# Reading a nanobody interface with a bacterial DUF6883 domain-containing protein

Target sequence: MHVMHVDERKILDYLLNKERSRGKAAFFMAMGFEASQWEVFARALKQQAFSGTLSSTVESPYGTRYTVDGPIETPNKRTQMPNIRTVWIKESAIAEWRLVTAYPLKGDIP

Starting nanobody: EVQLVESGGGLVQPGRSLTLSCAASGFISDDRDMGWYRQAPGKQRELVAAIVVMFTYYADSVKGRFTISRDNAKNSIYLQMNSLRPEDTALYYCAAEGMDPFIAYWGQGTQVTVSS

Modelled complex:
């Protein structure tokens, strides 16, 4: 299990900021994630990556990019956890995966 | 490196429809968020609709009247605006997420004016 890092700024300035990430932010906010409890979202993203399916590994100029598909637990106690994709980067020999982005794989959750 | 060009704005009477188009000059993959914003005089710019992969978002003020869509073959998104109201009057902007998610590209905007 790789160490996973989710930067506070990635959540507050991007994934829960509709000006920066538009539909991505709108989706996660609709699922109940809140900026004031950004650590709840960070933990949910890491848990999704731990239990999800590694769907791609790609070399890039910035390191090795890992893509994980799977359901994310939400604070709204939904009966069906939405499927999302998380994208992580691992630079050089550092064992840490750092979150790049996340987004839904299906349309509106019924 | 990506240029966004909006079109389809104009002057219309209340209750009528318009379709806005936003064509991108460079490749934009489905997993890059795109959306429509609007700004009325004296107001802050607001997100109206957005699309990423298959997820769509609408502001409460336009739900049921506006529909966002994407045509990957044409590298474009659209905003179908039905049942237009005077309060929909604004400059409408297209925006797209860059390859770096902290970078966004913006169009120049297209004016929509709803007035009798």
């Amino acid at each position: 299990m790789h160490v996973m890092h989710v930067d506070e700024r990635k959540i507050l300035d991007y994934l829960l900021n509709k000006e920066r990430s538009r539909g991505k932010a709108a989706f996660f906010m609709a699922m109940g994630f809140e900026a004031s409890q950004w650590e709840v979202f960070a933990r949910a993203l890491k848990q999704q990556a731990f239990s999800g399916t590694l769907s791609s590994t790609v070399e890039s100029p910035y390191g090795t990019r890992y893509t994980v598909d799977g359901p994310i637990e939400t604070p709204n106690k939904r009966t069906q956890m939405p499927n999302i994709r998380t994208v992580w980067i691992k630079e050089s020999a550092i064992a840490e995966w750092r979150l790049v982005t996340a987004y839904p794989l299906k349309g509106d959750i019924p | 490196e990506v240029q966004l060009v909006e079109s389809g704005g104009g002057l219309v009477q209340p209750g009528r429809s318009l379709t806005l188009s936003c064509a991108a000059s460079g490749f934009i993959s489905d997993d890059r968020d795109m959306g429509w914003y609007r700004q009325a005089p004296g107001k802050q710019r607001e997100l109206v609709a957005a699309i990423v992969v298959m997820f769509t978002y609408y502001a409460d003020s336009v739900k049921g009247r506006f529909t966002i869509s994407r045509d990957n073959a044409k590298n474009s998104i659209y905003l179908q605006m039905n049942s237009l109201r005077p309060e929909d009057t604004a400059l409408y902007y297209c925006a797209a997420e860059g390859m770096d998610p902290f970078i966004a590209y913006w169009g120049q905007g297209t004016q929509v004016t709803v007035s009798s």

The site centres on a largely helical stretch of the target, Tyr14 to Ala30, and a strand and loop from Val100 to Ile109. The nanobody meets it with all three CDR loops and part of its framework. Numbering is sequential along each chain, not an antibody scheme.

All structures and binding outcomes here are computed predictions, and none comes from an assay. Each variant is built on and compared with the incumbent, the best design so far.

## 1. Met54Asp and Ala104Thr

How do Met54Asp in CDR2 and Ala104Thr in CDR3 fare together?

Prediction: The variant ranks better and becomes the incumbent. Asp54 rests against target Lys106, as methionine did, and adds a hydrogen bond to the target's Gly107 backbone. Thr104 stays peripheral. The new bond may explain the gain, but neither mutation is tested alone.

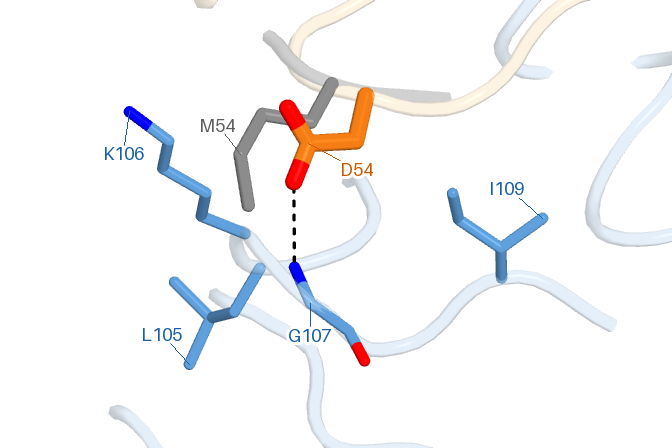
Met54Asp near target Lys106 and Gly107, with the old side chain gray, the new one orange and target residues blue. Dashes in these pictures mark polar contacts in a single prediction; only those that persist from model to model count as bonds in the text.

## 2. Phe55Val

What does Phe55Val do in CDR2?

Prediction: It ranks far worse. The phenylalanine ring lies against target Gly23, Ala26, Phe27 and Pro104, and with valine no reliable complex emerges. Valine is probably too small to span this hydrophobic patch.

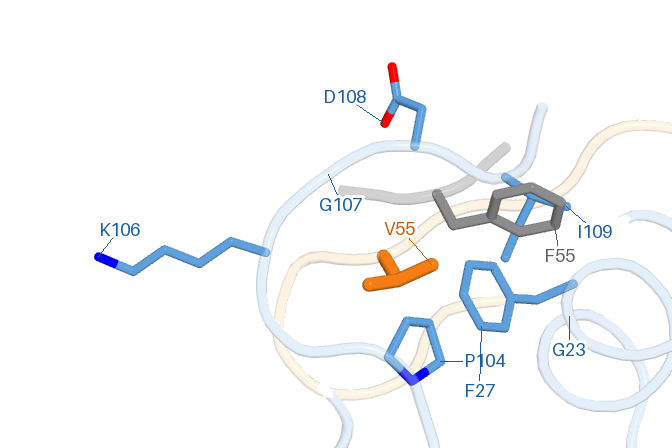
Phe55Val near target Gly23, Phe27 and Pro104.

## 3. Asp54Glu and Glu97Tyr

What happens when Asp54Glu joins Glu97Tyr in CDR3?

Prediction: The pair ranks far worse and cannot be placed with confidence. Tyrosine cannot replace Glu97's salt bridge to target Lys24, and the longer Glu54 may miss target Gly107. Either could contribute.

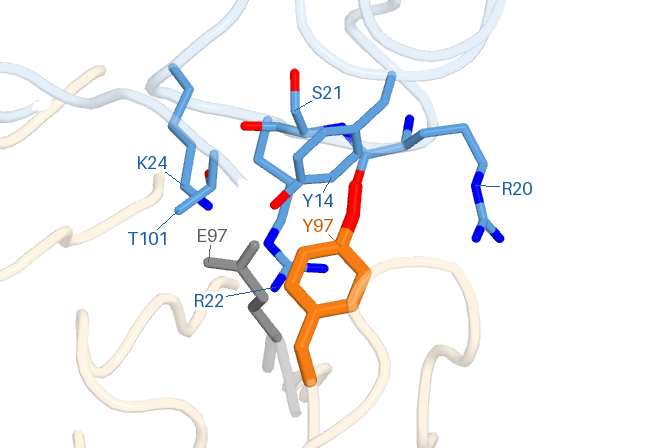
Glu97Tyr near target Tyr14 and Lys24.

## 4. Asp33Lys and Thr104Val

Where do Asp33Lys in CDR1 and Thr104Val leave the design?

Prediction: It ranks far worse, with no dependable pose. Asp33 forms a salt bridge with target Arg22 and touches target Lys24, so lysine would bring like charges together. That seems a likelier cause than the peripheral Thr104Val, though the two are not separated.

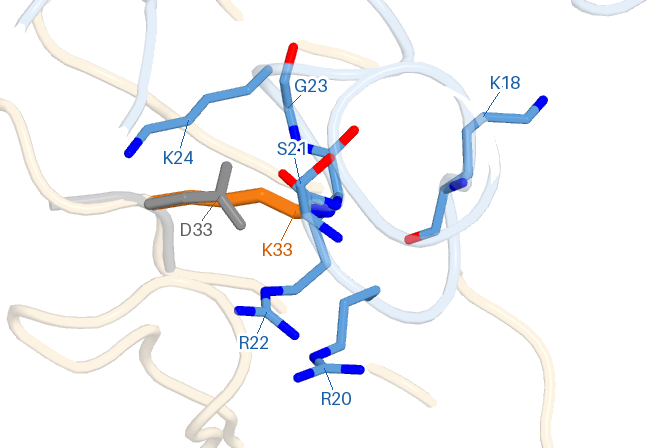
Asp33Lys laid onto the earlier pose, near target Arg22 and Lys24.

## 5. Val53Asp

Does Val53Asp in CDR2 change the ranking?

Prediction: It ranks about the same, so the incumbent stays. Asp53 keeps valine's contact with target Tyr103, adds a hydrogen bond to it and forms a salt bridge with target Arg85. Losses nearby may offset this: binder Val52 leaves target Gly23 and Pro104, and binder Asp54 loses its hydrogen bond.

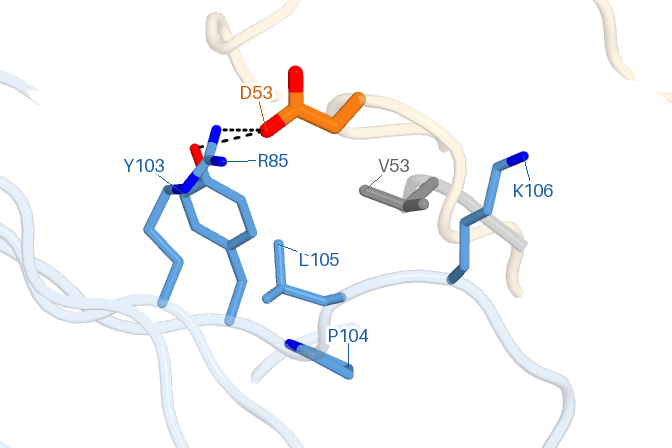
Val53Asp near target Arg85 and Tyr103.

## 6. Phe55Ile and Pro101Asp

What follows from Phe55Ile with Pro101Asp in CDR3?

Prediction: This variant ranks far worse, and its placement is uncertain. It gives up both the aromatic ring and a proline that sits against target Tyr14 and Val100, plausibly weakening two nonpolar contacts at once.

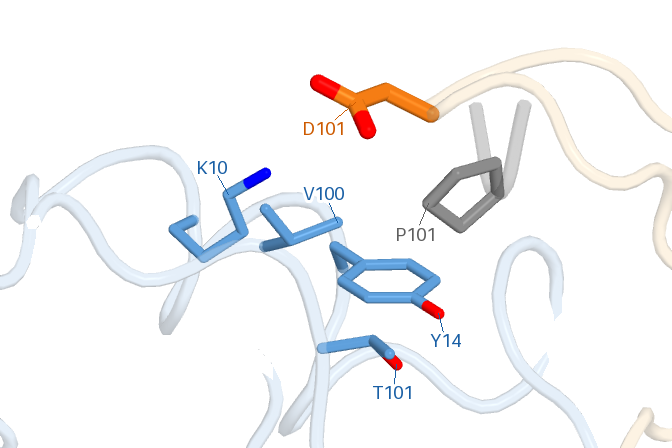
Pro101Asp laid onto the earlier pose, near target Tyr14 and Val100.

## 7. Phe55Tyr and Phe102Ser

How does Phe55Tyr fare alongside Phe102Ser in CDR3?

Prediction: The pair ranks better, and both are carried forward. Tyr55 stays against target Ala26 and Phe27, trades Gly23 and Pro104 for Ile109, and hydrogen-bonds to the Ala26 backbone. Ser102 only grazes target Arg20, where phenylalanine also met Lys10 and Tyr14. That packing appears dispensable, though either mutation could supply the gain.

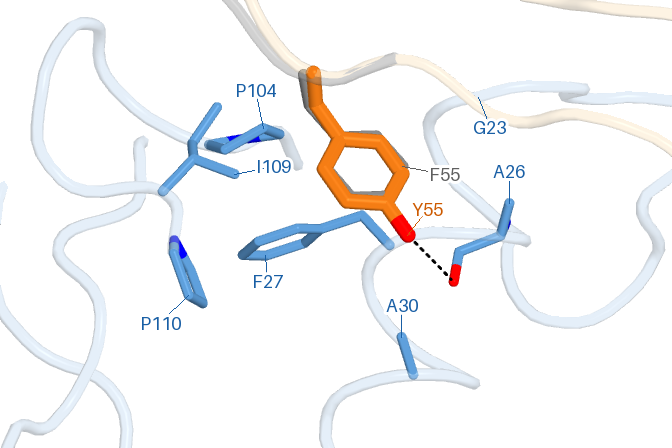
Phe55Tyr near target Ala26, Phe27 and Ile109.

## 8. Gly35Ala and Pro101Asn

What comes of Gly35Ala in CDR1 with Pro101Asn?

Prediction: Together they rank worse. Ala35, like glycine, hardly reaches target Arg22. Asn101 keeps contact with target Tyr14 and hydrogen-bonds to Lys10 and the Val100 backbone, while binder Tyr55 loses target Ile109. The new bonds may not repay the lost packing and proline's rigidity, but Ala35 could also matter.

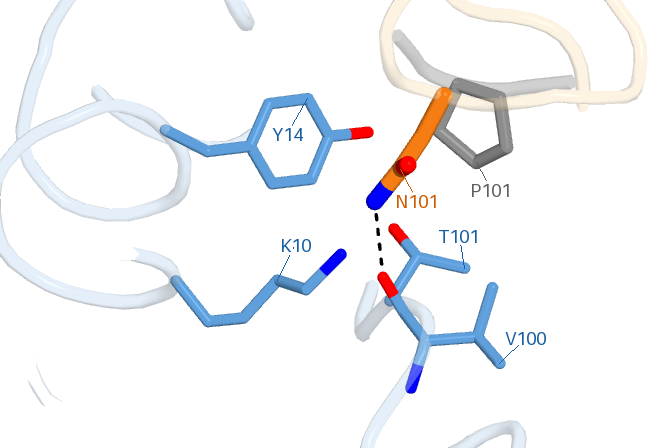
Pro101Asn near target Lys10, Tyr14 and Val100.

## 9. Tyr57Phe and Ser102Arg

How do Tyr57Phe in CDR2 and Ser102Arg compare with the incumbent?

Prediction: They rank worse. Phe57 still lies against target Lys18 and Ala26 but lacks the hydroxyl that bonds to Lys18. Arg102 finds no lasting partner. The missing bond could be responsible, as could extra positive charge near a basic surface.

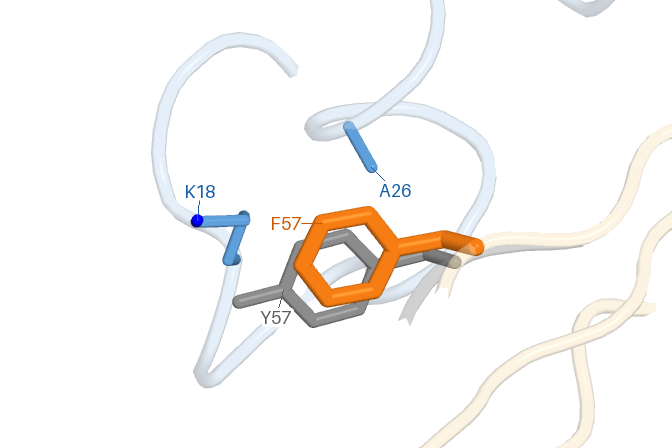
Tyr57Phe near target Lys18 and Ala26.

## 10. Asp33Glu

What is the effect of Asp33Glu?

Prediction: The design ranks far worse. Glu33 retains hydrogen bonds to the target's Gly23 and Lys24 backbone but loses the Arg22 salt bridge. The nanobody shifts, and its framework Tyr37 loses bonds to target Glu19 and Arg22. With charge unchanged, the extra methylene is the likely problem.

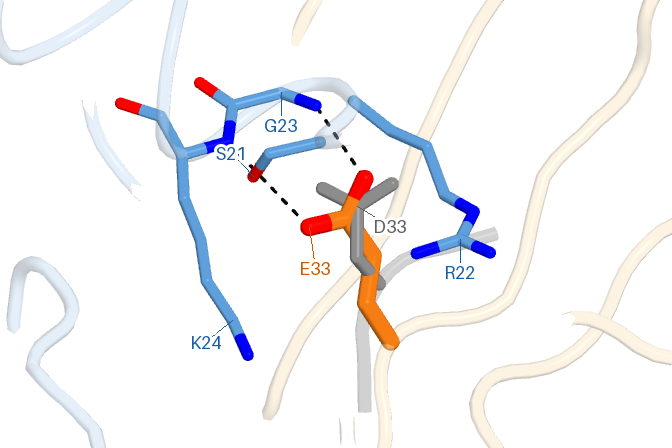
Asp33Glu near target Arg22, Gly23 and Lys24.

## 11. Tyr55Val

Where does Tyr55Val rank?

Prediction: Far worse, with no convincing complex. Valine has neither the ring that covers target Ala26, Phe27 and Ile109 nor a hydroxyl to bond with the backbone. The result echoes Phe55Val.

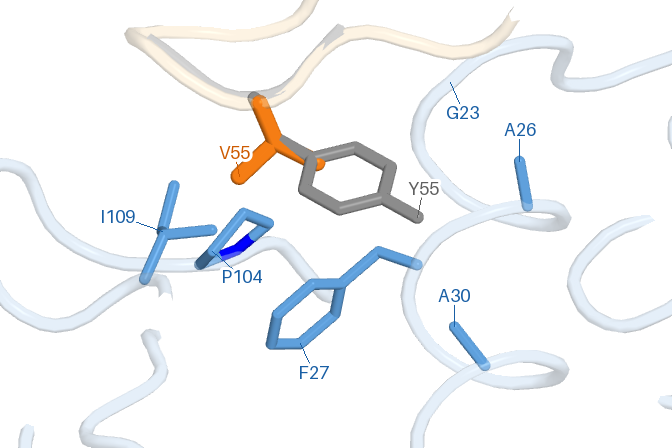
Tyr55Val laid onto the earlier pose, near target Ala26, Phe27 and Ile109.

## 12. Tyr55Lys

What about Tyr55Lys?

Prediction: It too ranks far worse, without a reliable pose. Lysine has length, but a flexible, charged chain probably suits the patch around target Phe27 much less than a flat ring does.

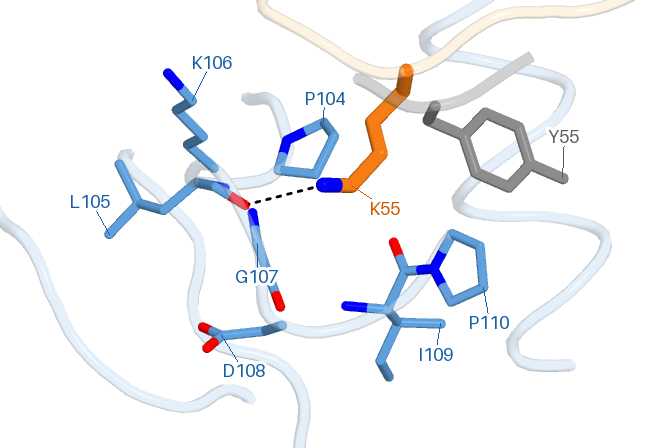
Tyr55Lys near target Pro104, Lys106 and Ile109.

## 13. Asp31Leu and Tyr55Leu

How does the design respond to Asp31Leu in CDR1 with Tyr55Leu?

Prediction: It ranks far worse. Asp31 hydrogen-bonds to target Lys24 and Tyr103, whereas Leu31 makes no consistent contact. Leu55 touches target Phe27 and Pro104 but loses Ala26 and Ile109. Both positions shed contacts, so the cost may be shared.

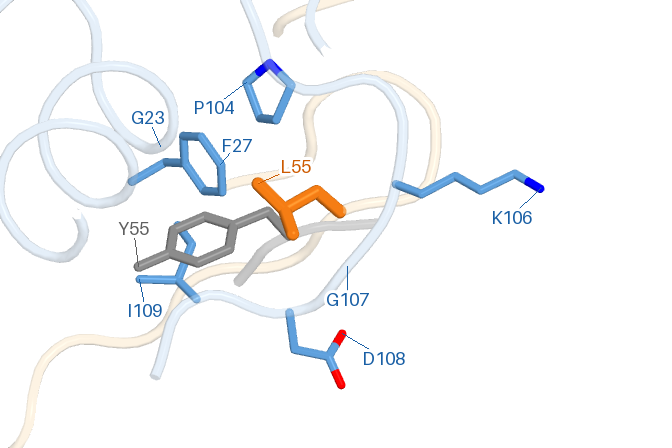
Tyr55Leu near target Phe27, Pro104 and Ile109.

## 14. Val52Trp and Pro101Leu

What do Val52Trp in CDR2 and Pro101Leu do together?

Prediction: The combination ranks far worse and yields no trustworthy pose. Val52 fits against target Gly23, Lys24 and Pro104, where tryptophan probably lacks room. Replacing proline may also loosen CDR3 beside target Tyr14.

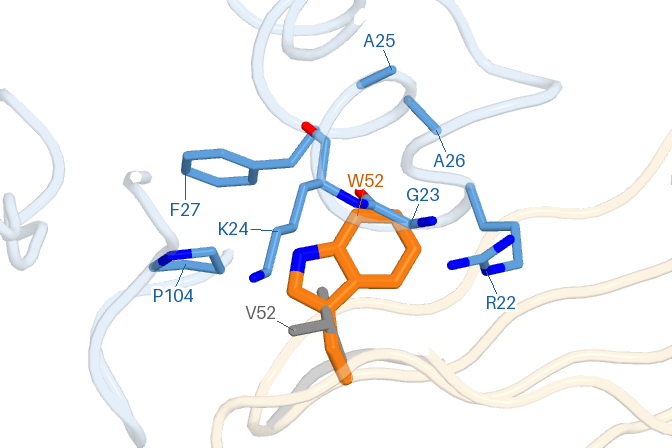
Val52Trp laid onto the earlier pose, near target Gly23, Lys24 and Pro104.

## 15. Glu97Val and Pro101Tyr

How does pairing Glu97Val with Pro101Tyr turn out?

Prediction: The variant ranks far worse. Val97 loses the salt bridge to target Lys24 and the hydrogen bond to Tyr14. Tyr101 gains bonds to target Lys10 and Arg20, but the nanobody moves and its CDR1 contacts rearrange. Losing the acid is a plausible cause, although it is not isolated.

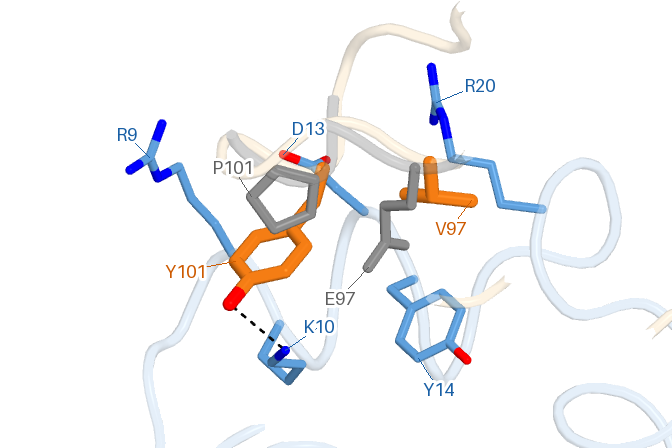
Pro101Tyr and Glu97Val near target Lys10, Tyr14 and Arg20, with the old binder laid onto the new pose.

## 16. Asp31Glu

What is the effect of Asp31Glu?

Prediction: It ranks better and becomes the incumbent. Glu31 keeps its backbone hydrogen bond to target Lys24 and still leans on Tyr103, though without bonding to it. Elsewhere, binder Arg45 gains a salt bridge to target Glu19, and binder Asp33 settles against target Gly23. The local contacts do not explain the gain, which may be indirect.

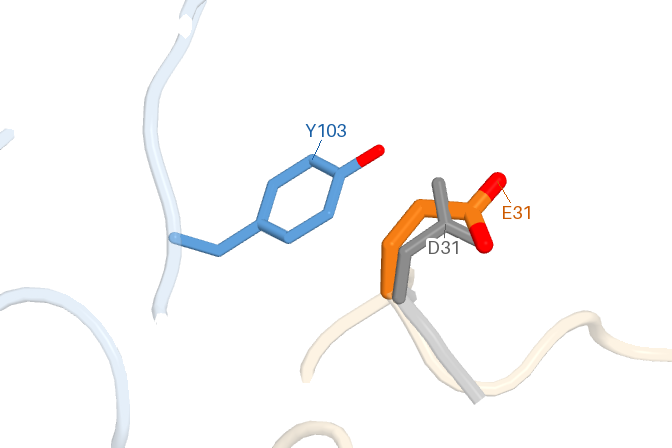
Asp31Glu near target Tyr103.

## 17. Val52Ile

Does Val52Ile move the design up or down?

Prediction: The ranking is essentially unchanged, and valine stays. Isoleucine keeps valine's contacts and adds target Tyr103, while binder Glu31 loses its bond to target Lys24. These changes may cancel.

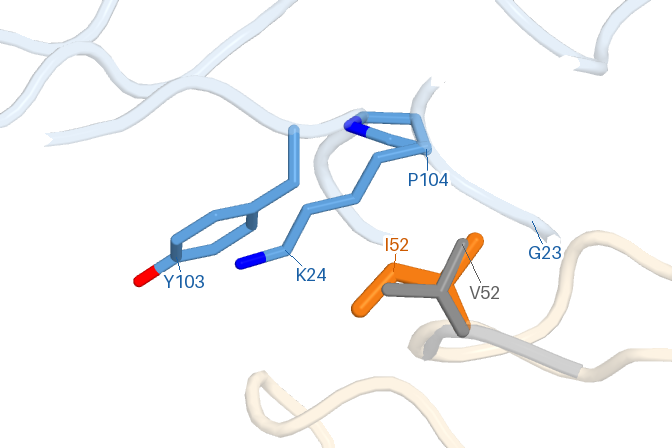
Val52Ile near target Gly23, Lys24, Tyr103 and Pro104.

## 18. Asp54Trp and Glu97Lys

What results from Asp54Trp with Glu97Lys?

Prediction: The pair ranks far worse, with no credible placement. Lys97 would put a positive charge beside target Lys24, where glutamate forms a salt bridge. Trp54 replaces the small acid next to target Lys106 and Gly107 with a bulky ring. Either could disrupt the fit.

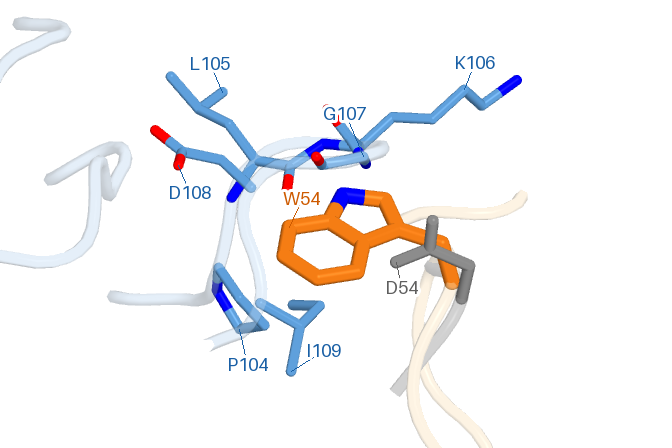
Asp54Trp laid onto the earlier pose, near target Lys106 and Gly107.

## What this target wants from a binder

The best design overall is variant 16: EVQLVESGGGLVQPGRSLTLSCAASGFISDERDMGWYRQAPGKQRELVAAIVVDYTYYADSVKGRFTISRDNAKNSIYLQMNSLRPEDTALYYCAAEGMDPSITYWGQGTQVTVSS

It carries Asp31Glu, Met54Asp, Phe55Tyr, Phe102Ser and Ala104Thr, ranks far better than the start and has a confidently predicted interface.

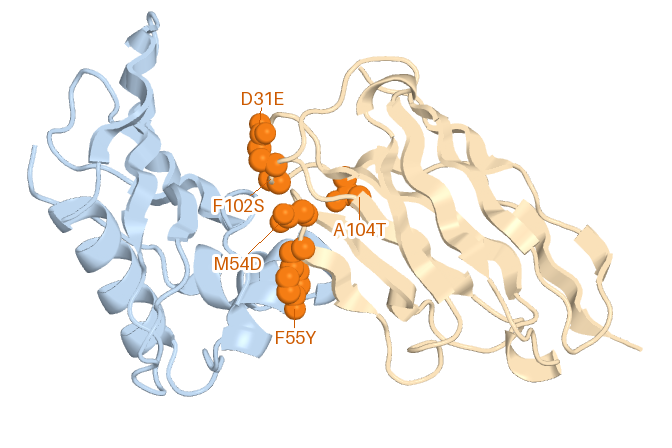
The final complex, with the target pale blue, the binder pale orange and side chains that differ from the start as orange spheres.

The predictions favor acids facing the target's basic residues: binder Asp33 at Arg22, Glu97 at Lys24 and Asp54 near Lys106, although the last two change only in paired mutations. Length matters too, with aspartate preferred at binder position 33 and glutamate at 31.

They also favor an aromatic ring at binder position 55, over target Ala26 and Phe27, and valine or isoleucine at 52. The best design retains Tyr57 against target Lys18, Pro101 against target Tyr14, and framework Tyr37 and Leu47 around target Arg22.

The clearest things to avoid in the binder are a nonaromatic residue at 55 and a longer side chain at 33. Paired mutations also caution against positive charge at 33, losing the acid at 97, great bulk at 52 and replacing Pro101. Extra hydrogen bonds or salt bridges do not reliably improve predicted binding when existing contacts are lost in exchange.